# Reading side-chain replacements in a LexA nanobody

The target is a LexA repressor DNA-binding domain-containing protein from Chloroflexota.

Target sequence: MSDDNPKNRDRVFEFIVEYKREHDGTAPSIKEIAQSCFLSKSTVKHHLFMLEREKRIRVVGRRAIEVIGGSWDMPDDEG

Starting nanobody binder, numbered sequentially: QVQLQESGGGLVQAGGSLRLSCAASAALSRFSGMGWYRQAPGKERAAAAAAFLDGGINAADSVKGRFTISRDNAKNTVYLQMNSLKPEDTAVYYCAARLRSNIGKLYWGQGTQVTVSS

Here is the predicted structure of the unmutated complex.
Amino acid sequence: MSDDNPKNRDRVFEFIVEYKREHDGTAPSIKEIAQSCFLSKSTVKHHLFMLEREKRIRVVGRRAIEVIGGSWDMPDDEG
Amino acid sequence: QVQLQESGGGLVQAGGSLRLSCAASAALSRFSGMGWYRQAPGKERAAAAAAFLDGGINAADSVKGRFTISRDNAKNTVYLQMNSLKPEDTAVYYCAARLRSNIGKLYWGQGTQVTVSS
């Protein structure tokens, strides 16, 4: 329950963004996210699912996560 | 350079309690989060509980309701109160902390052994 709070989702997102910046666009693994955010791997998977539903990321592979940079500027009519 | 010193580990019977302490060499406001990992023999090190500067608390499902994390900012110390201990809680408990400005760096203590006998 505490692991599913919105602050943890933001921590996961911010870690992904900063990790990619420092590693030439390579995304962190589930294990790396979990360890850095004090979360279980299953909770990290849940937050990645939610971040994708919120259109903040797109998961394209094991270490391939796109940060959706333009989705914040779009009108809400796309839902 | 941050140093973390754990204390409070030991041997306890099932159903008992222990309180772990983690004293930091810097003000707790320097860290975005602090908490404990534990590693049982033959297992991966796994997060047990953590407290964040923003007031958030994380706890593993296996310890929820039994472990409580707290802090004393004046003493630069984070506590883990462990109640209703079970043999499966037997592990080395490591304090860990992450600086607010350094996303990739986690500071670790040396670990303290907790052994729960049946």

All structures and binding changes here are computed predictions, unconfirmed by measurement.

## F52Y

Which way does binding move in the F52Y variant?

Prediction: Neither way. Adding a hydroxyl to Phe52 in the binder's CDR2 loop leaves the docking as uncertain as before. The starting design remains the parent sequence, the best so far.

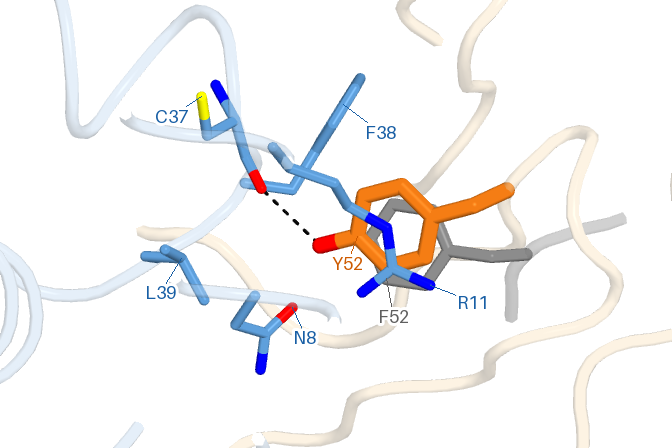
F52Y near target Arg11, Cys37 and Phe38, with the old side chain gray, the new orange and target residues blue. In every panel, a dashed line is a polar contact in that particular model; only those that persist from model to model count as bonds in the text.

## I57V

Is I57V likely to hurt the interaction?

Prediction: No, it probably stays the same. The shorter Val57 in CDR2 makes no consistent contact with the target and is not kept.

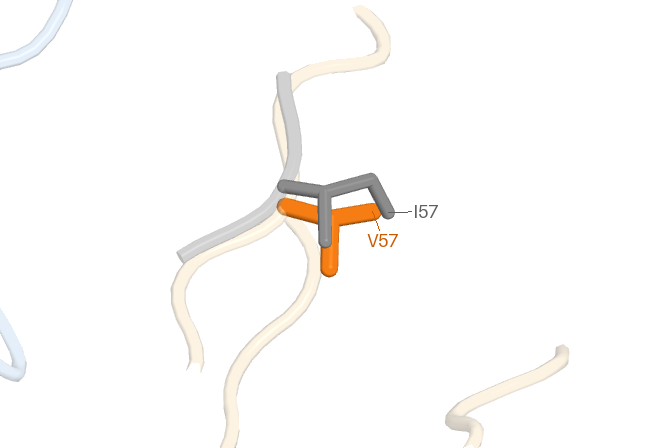
I57V, with no target residue close enough to draw.

## A50P, F52P and N58L

Would you expect A50P, F52P and N58L together to destabilise the complex?

Prediction: Yes, it is likely destabilised. Two prolines may distort CDR2, but without a reliable binding geometry, no single replacement can be blamed.

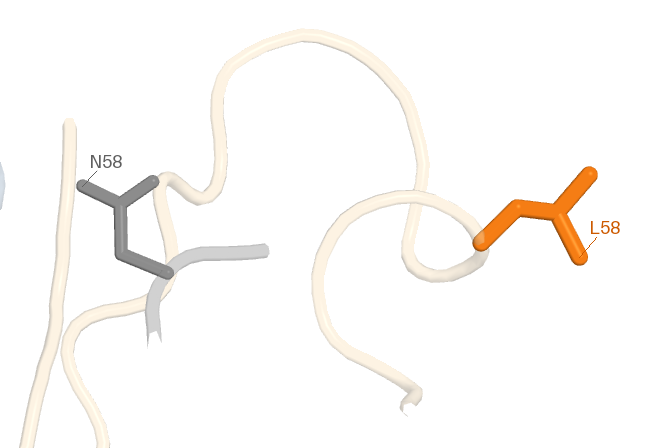
N58L, with the old binder overlaid on the new pose and no target residue within drawing range.

## F52R

Consider F52R. Does it raise, lower or preserve binding?

Prediction: It lowers it. A flexible cation replaces the aromatic ring in CDR2. Since tyrosine is tolerated, the ring may matter, although neither model docks convincingly.

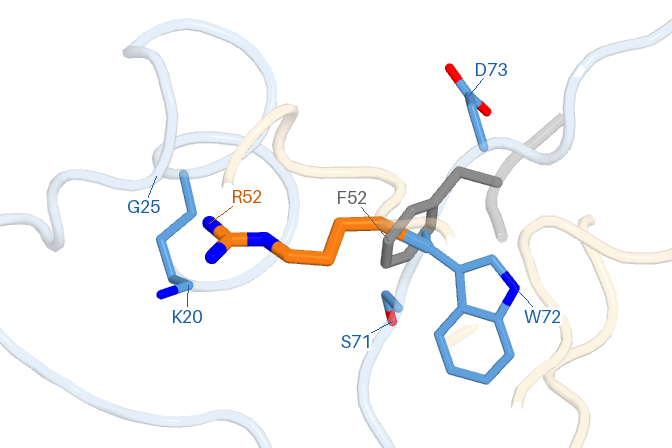
F52R near target Lys20, Trp72 and Asp73, with the old binder overlaid on the new pose.

## A50W, A96R and R98S

In which direction do A50W, A96R and R98S shift binding?

Prediction: Downward. Small side chains in CDR2 and CDR3 become bulky while CDR3's Arg98 shrinks. Placement stays uncertain, and the effects cannot be separated.

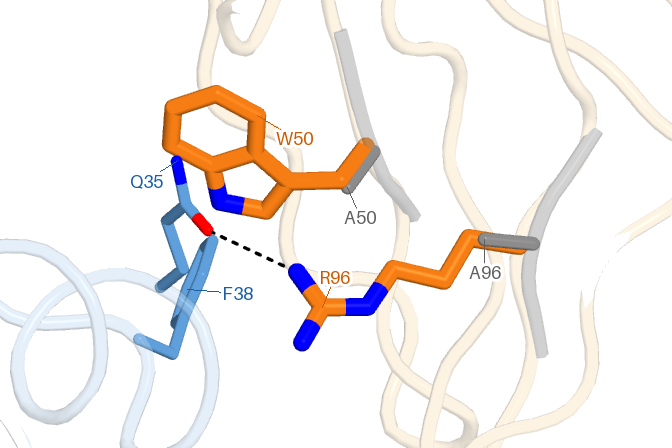
A50W and A96R near target Gln35 and Phe38, with the old binder overlaid on the new pose.

## R98W

Might R98W harm the interaction?

Prediction: No, it is probably unchanged. Where the parent sequence has no dependable pose, the binder's Trp98 lies against target Phe15 and Ser36 and hydrogen-bonds to the Ser36 backbone. These contacts bring no overall gain, so Arg98 stays.

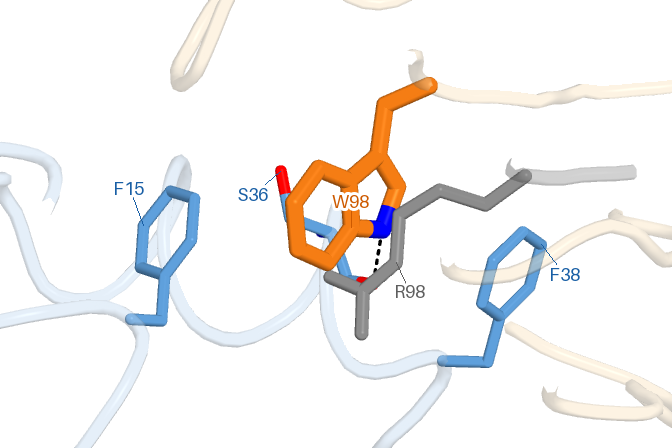
R98W beside target Phe15, Ser36 and Phe38.

## I57K

Should I57K make the complex less stable?

Prediction: No, stability likely holds. Like valine, lysine at this CDR2 position finds no lasting partner on the target, which may explain the tolerance. Ile57 stays.

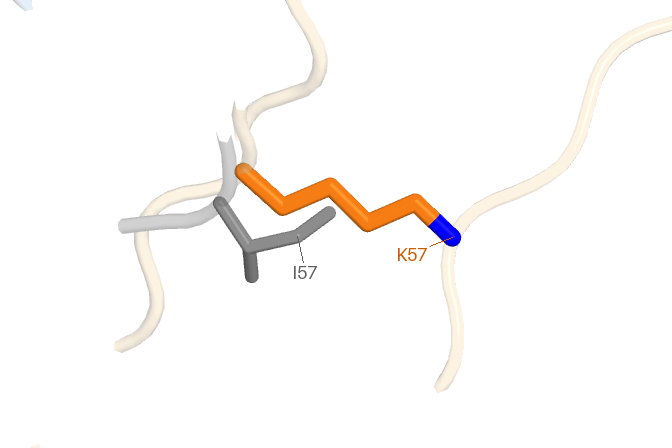
I57K, with no target residue near enough to show.

## A50K

Does A50K raise, lower or preserve binding?

Prediction: It lowers it. Every variant replacing the binder's Ala50 has fared worse, hinting that a small residue suits it, but the uncertain models offer no contacts to explain why.

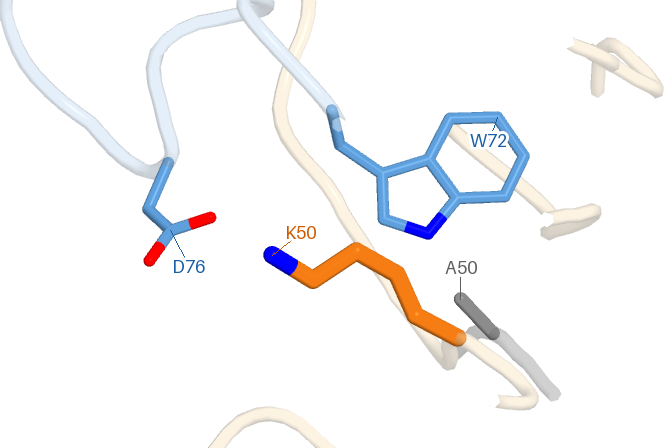
A50K near target Trp72 and Asp76, with the old binder overlaid on the new pose.

## I103L

Which way does I103L move binding?

Prediction: There is no clear change. This CDR3 replacement alters branching while preserving size and hydrophobicity. Docking remains unresolved, and the starting design is still the parent sequence.

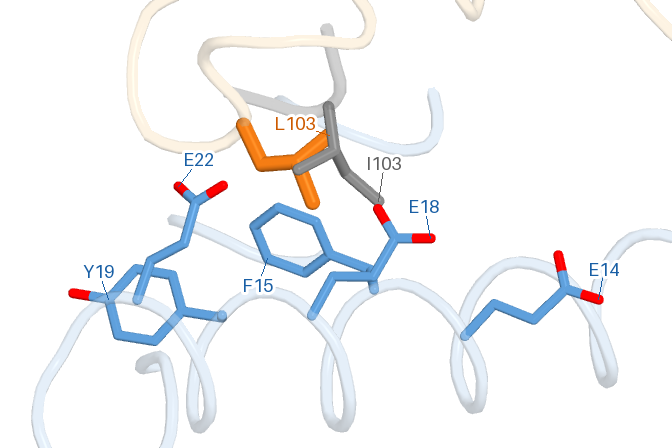
I103L near target Phe15, Glu18, Tyr19 and Glu22.

## R98A

Is R98A likely to hurt the interaction?

Prediction: No, it should help greatly. The binder now settles into a defined pose, with Ala98 just grazing target Ser36 and Phe38. Alanine offers little contact itself, so the gain plausibly comes from removing an obstruction that tryptophan's bulk would not relieve. This variant becomes the parent sequence.

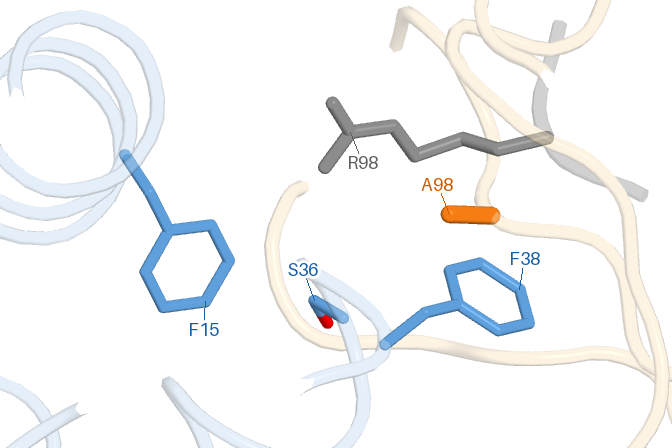
R98A beside target Phe15, Ser36 and Phe38.

## A98V

Would you expect A98V to destabilise the complex?

Prediction: Yes, it likely does. The binder's Val98 presses more fully against target Ser36 and Phe38. Elsewhere, binder Ile103 loses its backbone hydrogen bond to target Glu22, although a like-charge approach between binder Asp61 and target Asp3 also disappears. Even valine may be large enough to disturb the fit, and Ala98 stays.

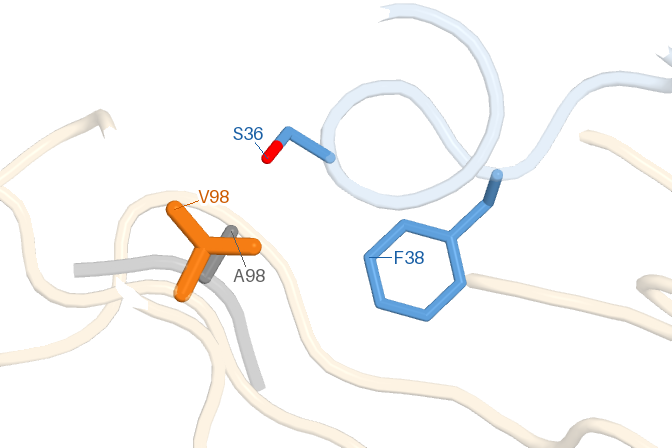
A98V beside target Ser36 and Phe38.

## G35K

Consider G35K. Does binding rise, fall or hold?

Prediction: It falls sharply. Gly35, in the binder's CDR1, lightly brushes target Phe38. With lysine there, the defined pose is lost, suggesting that a long, charged side chain cannot fit beside that ring.

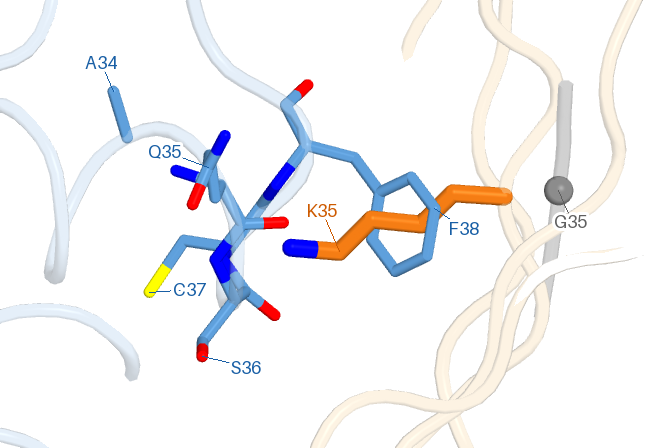
G35K near target Ala34 through Phe38, with the variant overlaid on the earlier design's pose.

## G35F

What direction does binding take with G35F?

Prediction: Downward. The binder's Phe35 makes fuller contact than glycine, reaching target Ser36 and Phe38. Binder Asn58 also gains contact with Phe38, and binder Lys64 hydrogen-bonds to target Ser2.

However, binder Tyr37 loses its backbone hydrogen bond to target Ala34 and its contact with target Gln35, while binder Phe52 leaves Phe38. The added ring seems to displace a better arrangement.

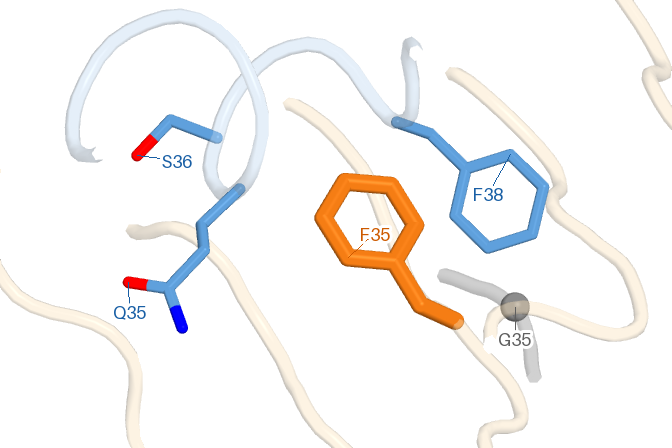
G35F beside target Gln35, Ser36 and Phe38.

## I103P

Could I103P hurt the interaction?

Prediction: No, it should help. Like isoleucine, the binder's Pro103 rests against Phe15, Glu18, Tyr19 and Glu22 on a target helix. Proline has no backbone NH, and the hydrogen bond to Glu22 disappears. Its ring may more than compensate by stiffening CDR3, which leucine could not do. Pro103 joins Ala98 in the parent sequence.

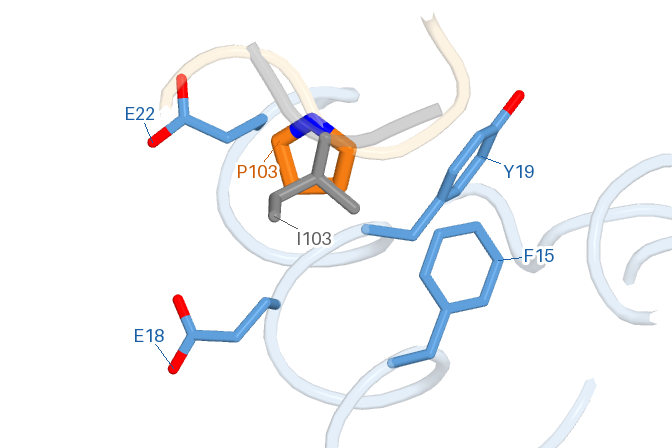
I103P against target Phe15, Glu18, Tyr19 and Glu22.

## G35R

Would G35R destabilise the complex?

Prediction: Yes, severely. Glycine's light touch on target Phe38 gives way to a binder with no reliable placement. All three larger residues fare worse here, suggesting limited room, with charge perhaps an extra penalty.

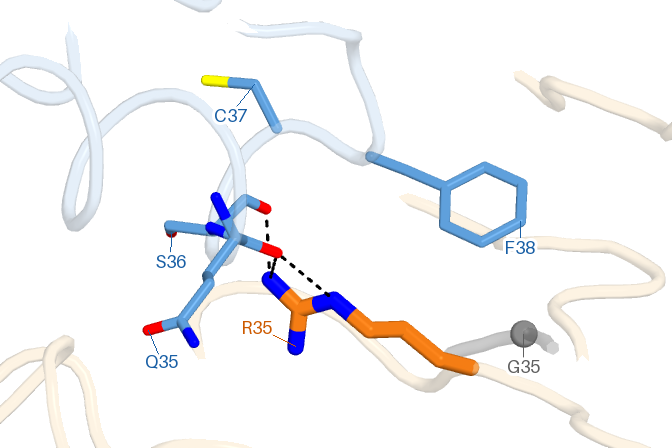
G35R near target Gln35, Ser36, Cys37 and Phe38.

## G33A, F52Y and L106F

Consider G33A, F52Y and L106F together. Do they raise, lower or preserve binding?

Prediction: They raise it. In the binder's CDR1, Ala33 sits against target Phe38, which glycine only skimmed. In CDR3, Phe106 keeps leucine's contacts with target Gln35 and Ser36 and adds Phe38. Binder Tyr52 retains contact with target Arg11, trading phenylalanine's packing against Cys37 and Phe38 for a hydrogen bond to the Cys37 backbone.

Binder Trp108 also gains contact with target Gln35, while binder Tyr37 and Asn58 lose hydrogen bonds to the backbones of target Ala34 and Cys37, respectively. Closer hydrophobic enclosure of Phe38 may explain the gain, but no single replacement can take credit: F52Y alone was neutral in the starting design, and the others are untested separately. All three enter the parent sequence.

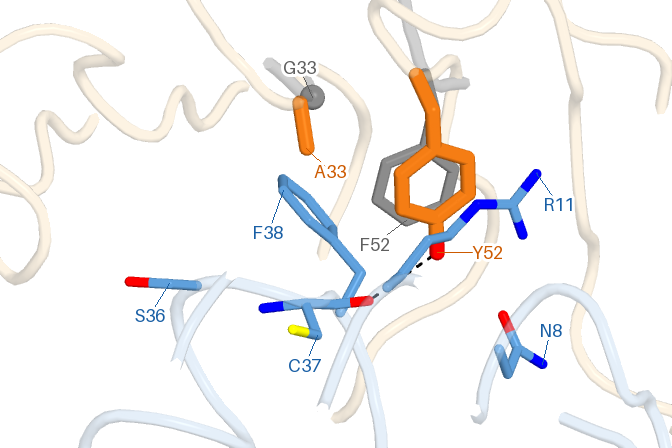
F52Y and G33A near target Arg11, Cys37 and Phe38.

## D54S

Which way does binding move in the D54S variant?

Prediction: It stays about level. Asp54 in the binder's CDR2 forms a salt bridge with target Arg11, whereas serine holds no regular contact. The backbone of binder Gly55 gains a hydrogen bond to Arg11, possibly offsetting the loss. Asp54 is retained.

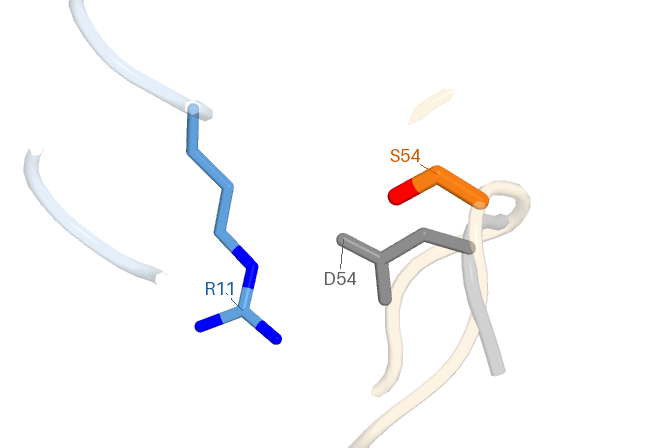
D54S beside target Arg11.

## L99S

Is L99S likely to hurt the interaction?

Prediction: No, it probably stays the same. Neither leucine nor serine at this CDR3 position consistently touches the target, so the change in polarity appears to matter little. Leu99 stays.

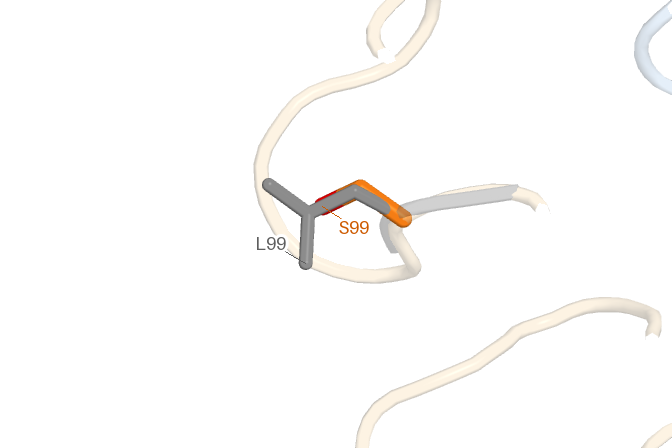
L99S, with no target residue close enough to draw.

## What the target wants from a binder

The best design carries G33A, F52Y, R98A, I103P and L106F. It is predicted to bind far better than the starting design, through a confidently modelled interface.

Final sequence: QVQLQESGGGLVQAGGSLRLSCAASAALSRFSAMGWYRQAPGKERAAAAAAYLDGGINAADSVKGRFTISRDNAKNTVYLQMNSLKPEDTAVYYCAAALRSNPGKFYWGQGTQVTVSS

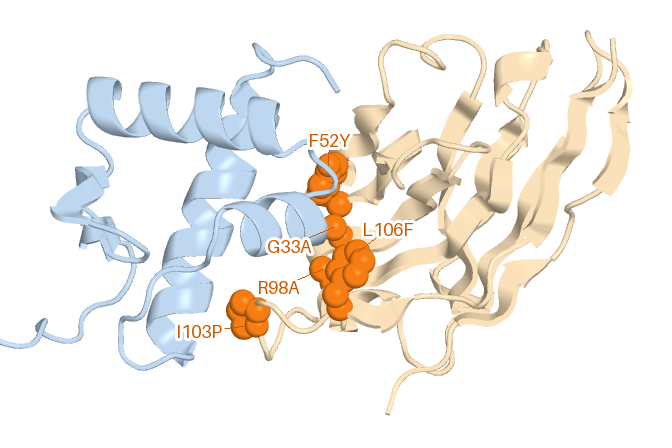
The final complex, with the target pale blue, the binder pale orange and side chains that differ from the start as orange spheres.

Above all, the predictions favor a hydrophobic pocket for target Phe38, lined by the binder's small Ala33, Ala47, Ala50 and Ala96 and aromatic Tyr37 and Phe106. Alongside, binder Phe106 and Trp108 cover target Gln35, binder Tyr37 hydrogen-bonds to its backbone, and a compact Ala98 meets target Ser36.

The models also favor proline at binder position 103, against target Phe15, Glu18, Tyr19 and Glu22, and an aromatic residue at 52 against target Arg11. Binder Asn58 touches target Met1 and hydrogen-bonds to Asn8. The salt bridge from binder Asp54 appears dispensable, and positions 57 and 99 tolerate the replacements tried.

The predictions argue against replacing binder Gly35, especially with lysine or arginine, against long side chains at 50, and against exceeding alanine's size at 98. Around Phe38, leaving room appears to matter as much as adding contact.